# A minibinder against an Enterococcus universal stress protein

The target was a universal stress protein from Enterococcus.

Target sequence: MKESYEKILVAVDASEQARHAFQEAIRVARRNQAQLYILMVSDTNHLGTEPYAVDHIIKEAHKASSAVVESLEETIPEDISYTTAMEDGNPKATIVTYAEDQGIDLILMGATGTGTFSRLLLGSTTAYVVNNAPCNVMVVR

Starting binder: SEVEEIVRFIIKNARGGIMIQKFKSKEEAEAVKELLEKRAPGSEIESKEFNGIYKLFILLNPESIIYTPEDKLQ

In silico complex, binder last:
């Protein structure tokens, strides 16, 4: 039987739910002496086809993504080993594929809601990952 | 036993949210659920099957966890 998680992935964005999931990922990584993988996916599926407008939108999205990741990295204790990745594409498929490719043991994602599972509000990406992940998933509120 | 080790592992790691844990069999999942209900009274634990994969959705009540001496070795 597995004694501990070795590779922990947290999928992040600018939301408070993602920030809560990120802080829990740090705690789990410390308890397990695990490598922390931090993934941010910029959803580019809905961009138009006009080159000038698309280029500006992508540049602003990357700037915003970098700021979020930098803000989160500032909170990581020095005893946590981590790797950061920023990807463009479909968040649903990218998170699952990244977890498969890196051999992730646990995925952490954010959600809203309280009480029982029936009151939990999963976004479409989180619901997809819960159903399709190659490993255990923790949903943090 | 293997079930006890799995439960110990869950108690170590799942206190911060809802853990969706995958199991090899329905029998293993139900045995783990039963022991978790004893070790963490008041926790919400639901078993689900999806495409032949057995899962427990586990929301531990951290205030109710009954720790054993073995839990301190982790």

All structures and mutational effects described here came from computation, and none from experiment.

## The binder's sheet, facing target Val130 and Phe117

Once K55M was introduced, the predicted interaction strengthened, and this mutant became the incumbent. On the binder's third strand, Lys55 had hydrogen-bonded to the backbone of target Val130, whereas methionine only grazed Val130 and Asn131. Binder Lys22 now bonded to that backbone and binder Phe50 settled against Asn131, although packing on target Asn136 and Thr116 was lost. Removing one lysine may have made room for a better-placed one.

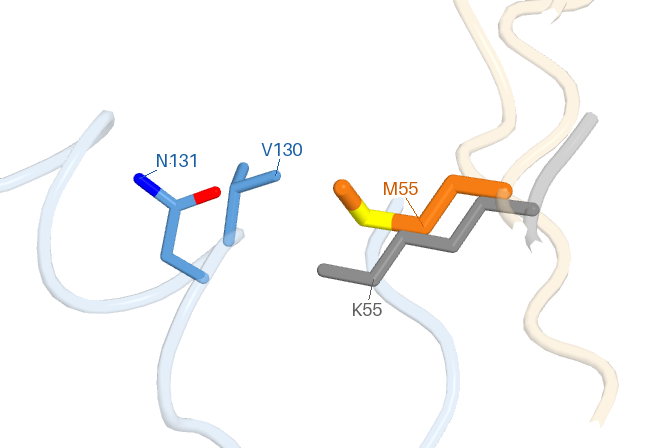
K55M beside target Val130 and Asn131, with the old side chain gray, the new one orange and target residues blue. In every panel, a dashed line is a polar contact in that particular model; the description keeps to bonds found in a majority of the models.

Upon I20F, the complex was predicted to form about as readily, so the incumbent stayed. This first-strand residue kept its backbone hydrogen bond to target Val137, and the ring reached further, to target Leu122 and Val139. Binder Phe57 lost its contact with target Val130, which perhaps cancelled the gain.

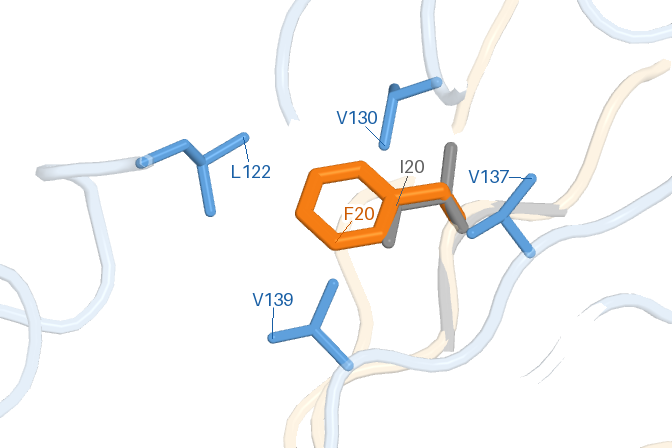
I20F among target Leu122, Val130, Val137 and Val139.

The predicted effect of F9S, N13M and G17I together was much weaker binding. In the binder's first helix, Ser9 gave up the packing on target Glu3, Ser4 and Tyr5, and Met13 lacked the hydrogen bond to target Asn32. In the following loop, Ile17 pressed against target Glu24, Met138 and Val140. The binder shifted, gaining contacts with target Arg141 but releasing Arg31, and no single mutation could be blamed.

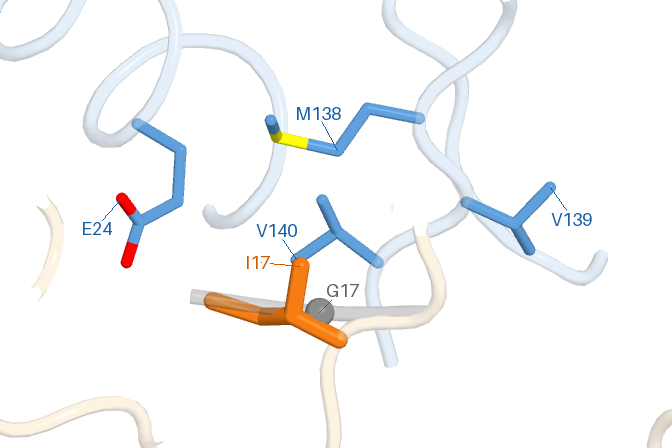
G17I with target Glu24, Met138, Val139 and Val140.

With E44Q, the modelled interaction was essentially unaffected, and the mutation was not kept. Glutamate and glutamine at this second-strand position both lay against target Phe117, suggesting that the charge mattered little.

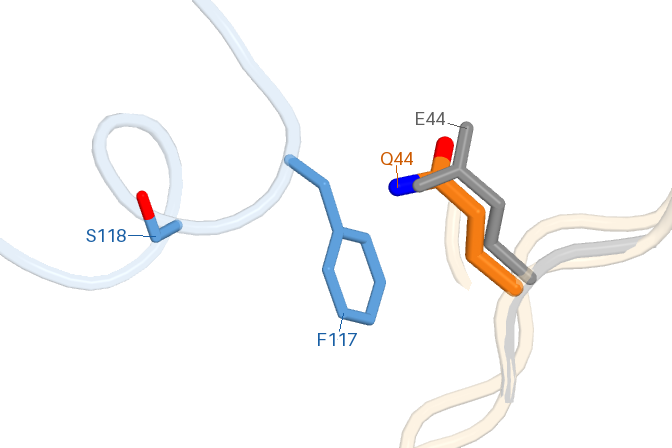
E44Q near target Phe117 and Ser118.

Where K12D, R15Y and K22I were made, predicted affinity fell steeply, and the binder could not be placed reliably. Binder Lys12 had packed against and hydrogen-bonded to target Arg31, while binder Lys22 had bonded to the backbone of target Val130 and Ala133. Removing binder Arg15 might have eased repulsion from Arg31, but any such benefit was outweighed.

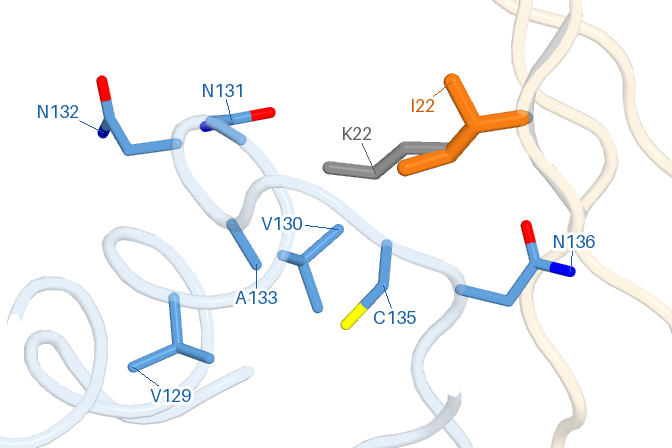
K22I, laid onto the incumbent's pose, with target Val130, Ala133, Cys135 and Asn136.

Once E44L was introduced, the computed interaction persisted almost unaltered, leaving the incumbent in place. Leucine also rested on target Phe117, and binder Glu2 picked up a contact with target Met1. Charged, neutral polar and hydrophobic side chains thus served about equally at position 44.

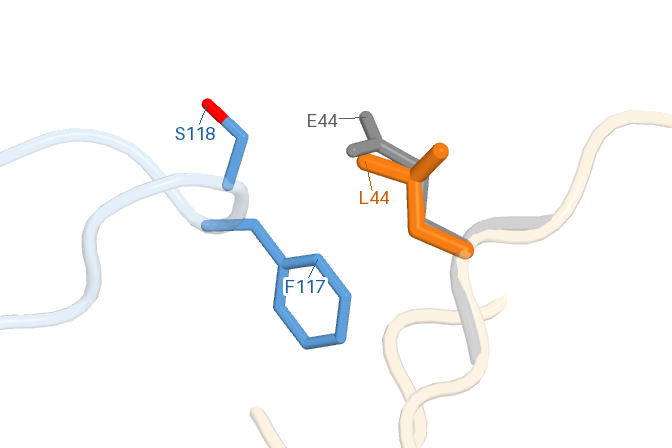
E44L beside target Phe117 and Ser118.

## The first helix and first strand

Upon E5N, A14F and I45A, the complex was predicted to form far less readily, with no dependable binding mode. Binder Glu5 had sat near the like-charged target Glu3, while binder Ala14 and Ile45 had only brushed target Met138 and Phe117, respectively. Such light contacts did not explain the loss. A bulkier loop or a trimmed second strand may have disturbed the binder's own fold.

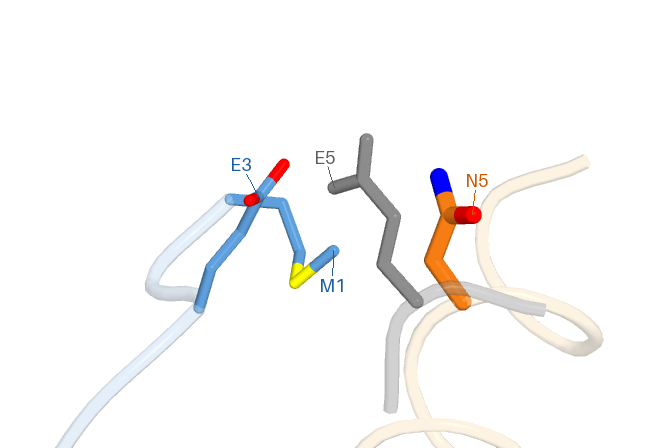
E5N with target Met1 and Glu3.

Together, E5V, I20Y and A29R were predicted to give stronger binding, and all three passed into the new incumbent. Binder Val5 removed the negative charge near target Glu3. Binder Tyr20 kept the backbone bond to target Val137 and lay against Val130 and Val139, while Arg29, on the binder's second helix, made no lasting target contact. Some packing on target Phe117 and Leu120 was lost. Relief of repulsion was a plausible cause of the gain, but no mutant isolated it.

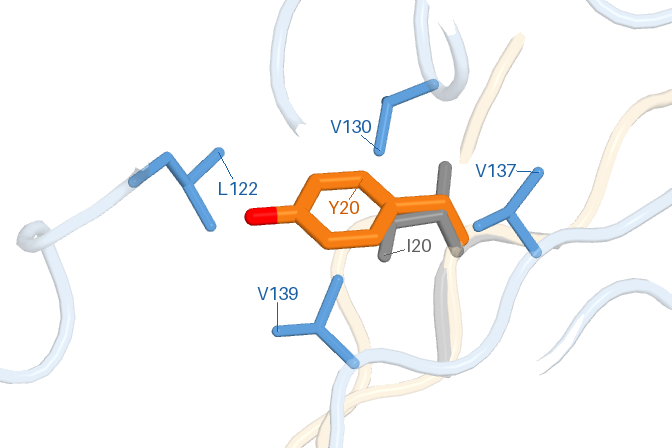
I20Y among target Leu122, Val130, Val137 and Val139.

## The first strand and the target loop around Asn136

With V5H, Y20M and K22A, the modelled interaction was strongly disfavoured, and the binder's position became uncertain. Binder Val5 had scarcely reached target Glu3, but the other two sites were well engaged. The mutant removed both the ring against target Val130 and Val139 and the lysine that bonded to the target backbone and leaned on Cys135.

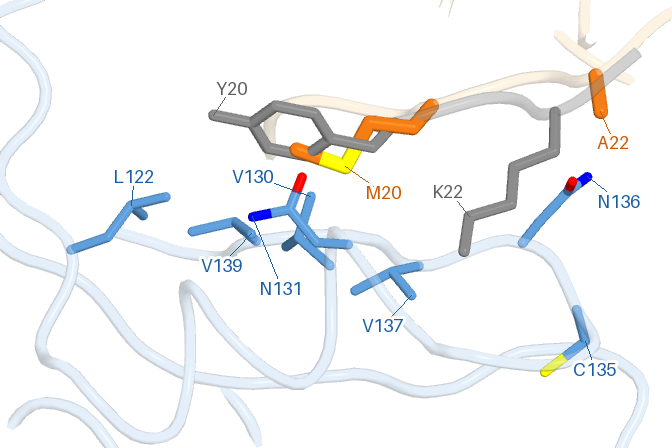
Y20M and K22A with target Val130, Cys135, Asn136, Val137 and Val139.

Where K22T alone was made, predicted affinity dropped sharply, again without a reliable placement. Lysine can carry an amino group out to the backbone carbonyls of target Val130 and Ala133, at the end of a helix, where positive charge is generally welcome. Threonine was presumably too short to do the same, and it carried no charge.

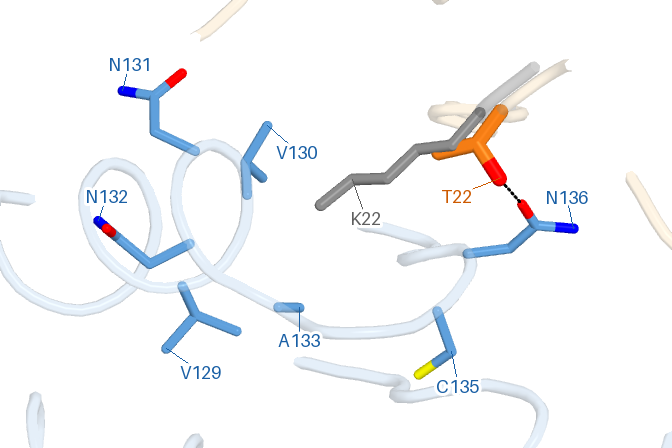
K22T facing target Val130, Ala133, Cys135 and Asn136.

Once Q21V, K22A and F50Y were introduced, the predicted interaction weakened greatly, and no trustworthy complex emerged. In the incumbent, Gln21 hydrogen-bonded to target Asn136 and Phe50 rested on target Asn131. Losing binder Lys22 could have been enough, so the other two mutations could not be judged.

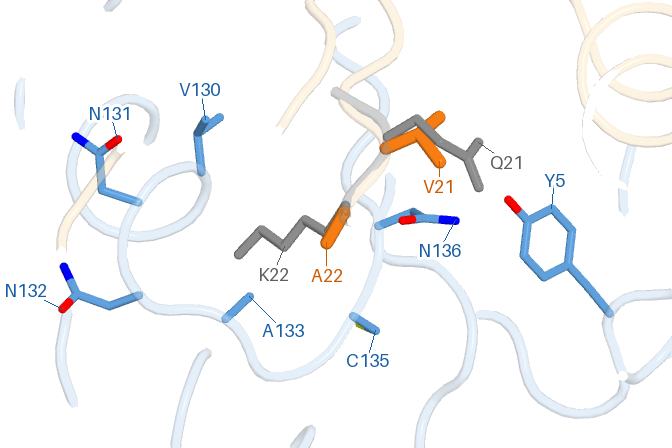
K22A and Q21V, laid onto the incumbent's pose, with target Tyr5, Val130, Ala133 and Asn136.

Upon F9Y, N13E and K22M, the complex was expected to form much less readily, and its geometry was unresolved. The mutant added a hydroxyl to the ring lying along target Glu3 to Tyr5 and put an acid in place of the amide bonded to target Asn32. Methionine offered much of lysine's length but could not donate its hydrogen bonds, which probably contributed.

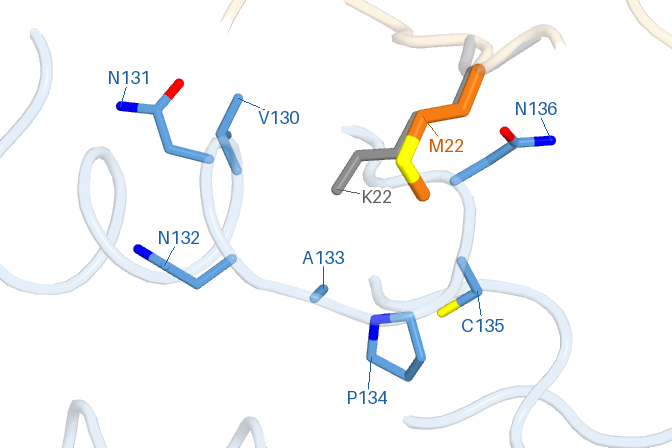
K22M, superimposed on the incumbent's pose, near target Val130, Ala133, Pro134 and Cys135.

The computed effect of Q21I alone was far weaker binding, with no convincing placement on the target. Isoleucine could not replace the side-chain hydrogen bond to target Asn136. Although β-branched residues generally suit strands, this site seemed to need the polar group or the reach of glutamine.

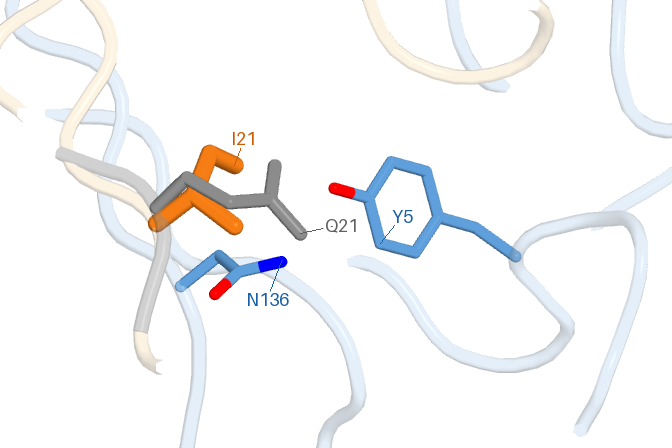
Q21I, laid onto the incumbent's pose, with target Tyr5 and Asn136.

With K22S, the computed interaction was heavily disfavoured. Here the contacts could still be read: binder Ser22 kept its backbone hydrogen bond to target Asn136, but lost the bonds to target Val130 and Ala133 and the packing on Cys135. That pointed to the lysine side chain as the important part of this residue.

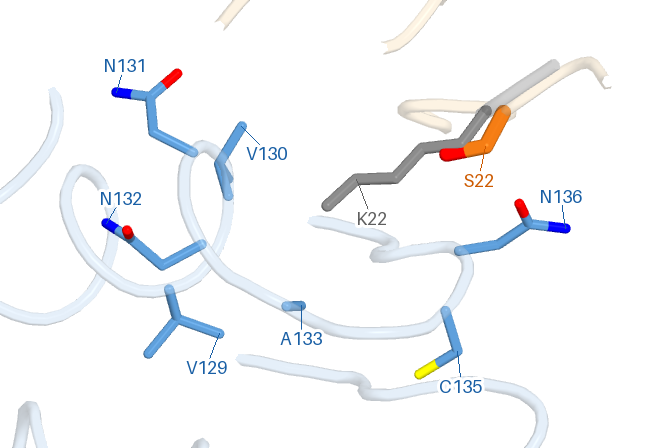
K22S beside target Val130, Ala133, Cys135 and Asn136.

## Around target Asn131 and the amino terminus

Where M55F was made, predicted affinity declined. The ring sat more fully on target Val130 than methionine had, but binder Phe9 lost target Tyr5 and binder Lys22 lost target Cys135. Extra bulk at one spot may have loosened the fit elsewhere.

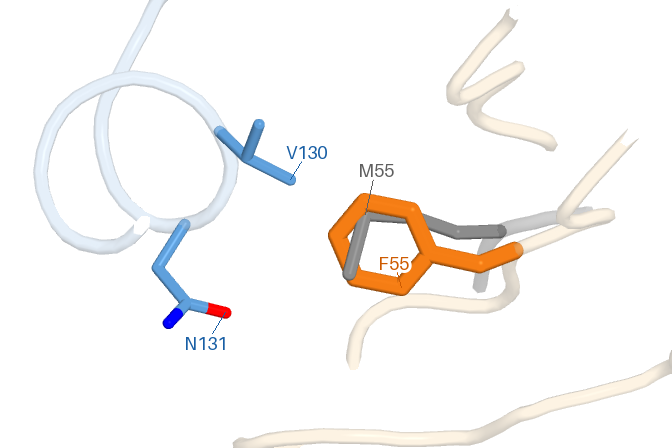
M55F with target Val130 and Asn131.

Once G16A, Y20F and F50N were introduced, the modelled interaction weakened. Binder Ala16 met target Glu24 and made a backbone hydrogen bond with target Arg141, while binder Phe20 kept the tyrosine's contacts. Binder Asn50 exchanged packing on target Asn131 for a hydrogen bond. The new bonds may not have repaid the lost aromatic surface, though the contacts left the cause open.

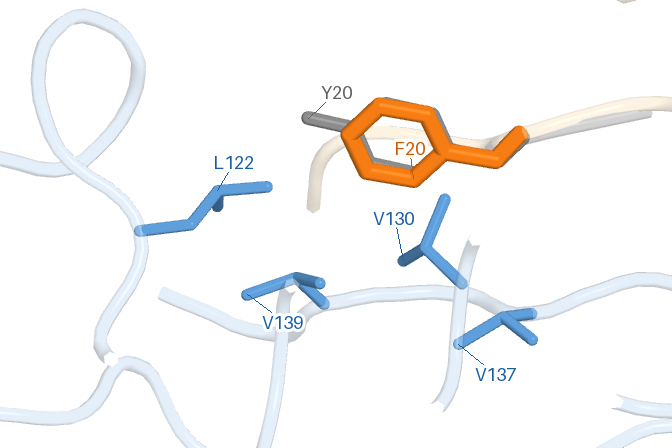
Y20F among target Leu122, Val130, Val137 and Val139.

Upon E2H, F9E and M19R, the complex was predicted to form far less readily, and the binder found no well-defined position. Binder Glu2 had made only glancing contact with target Met1. The likelier culprits were an acid at position 9, facing target Glu3, and an arginine where binder Met19 had nestled against the hydrophobic target Leu106 and Met138.

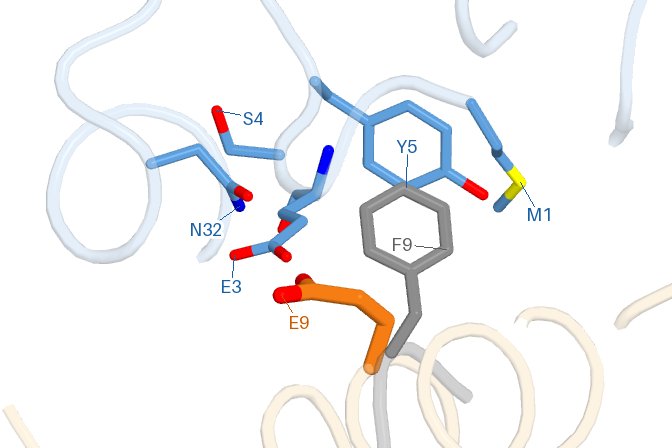
F9E, superimposed on the incumbent's pose, with target Glu3, Ser4 and Tyr5.

Together, E2H, E46D and F50W left predicted binding about the same, so none was adopted. Binder His2 lay against target Met1, binder Trp50 preserved the packing on target Asn131, and position 46 had no consistent target contact before or after. E2H was tolerated here, making it a less likely cause of the previous loss.

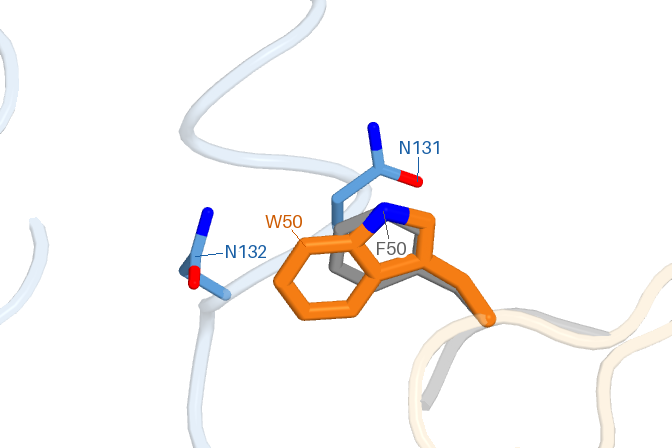
F50W beside target Asn131 and Asn132.

With F9M, Y20I and E34K, the predicted interaction was favoured, and this mutant became the incumbent. Binder Met9 covered target Glu3, Ser4 and Tyr5 as phenylalanine had. The restored Ile20 fitted against target Val130 and Val137, while Lys34, on the binder's second helix, had no stable target contact. Binder Ile18 regained target Phe117 and Leu120, and binder Asn13 added target Val28. This broader packing may explain the gain, but the credit could not be divided among the mutations.

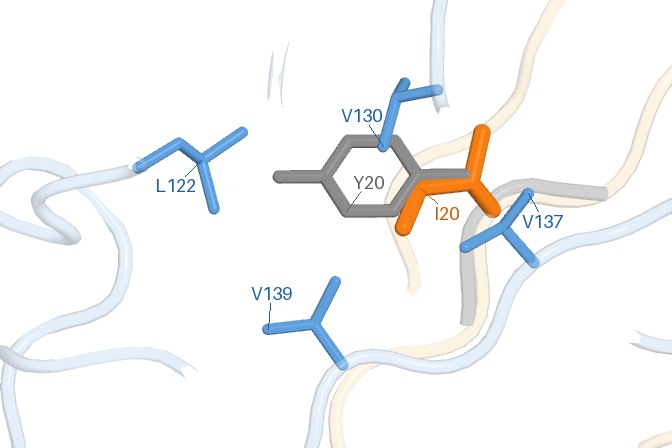
Y20I among target Leu122, Val130, Val137 and Val139.

## What this target wants from a binder

That mutant was the best design overall. It differed from the start by E5V, F9M, A29R, E34K and K55M, had a confidently modelled interface, and was predicted to bind far better.

Final binder: SEVEVIVRMIIKNARGGIMIQKFKSKEEREAVKKLLEKRAPGSEIESKEFNGIYMLFILLNPESIIYTPEDKLQ

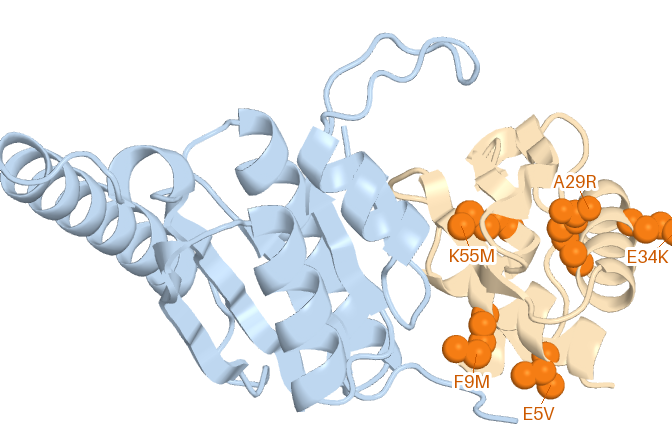
The final complex, with the target pale blue, the binder pale orange and side chains that differ from the start as orange spheres.

The predictions favoured a binder whose first strand paired with the target's, through backbone hydrogen bonds from Ile18 and Ile20 to target Val139 and Val137. Hydrophobic side chains accompanied that pairing: Met19 lay on target Leu106 and Met138, and position 20 accepted isoleucine or an aromatic ring. The clearest preferences were polar, with Gln21 bonding to target Asn136 and Lys22 reaching the backbone of target Val130 and Ala133. Every mutant that replaced either was predicted to bind far worse.

On the binder's first helix, the favoured designs had an uncharged residue at 5, a sizeable hydrophobic one at 9, Lys12 against target Arg31 and Asn13 bonded to target Asn32, although this evidence came from combined mutations. On the binder's sheet, methionine at 55 fared better than lysine or phenylalanine, an aromatic ring at 50 appeared to suit target Asn131, and position 44 was permissive.

The predictions argued against shortening or neutralising Lys22, putting a branched hydrophobe at 21 or adding bulk at 55, and more tentatively against charges at 9 and 19. They also showed that a side chain could gain contacts without improving the design, particularly when other residues lost theirs.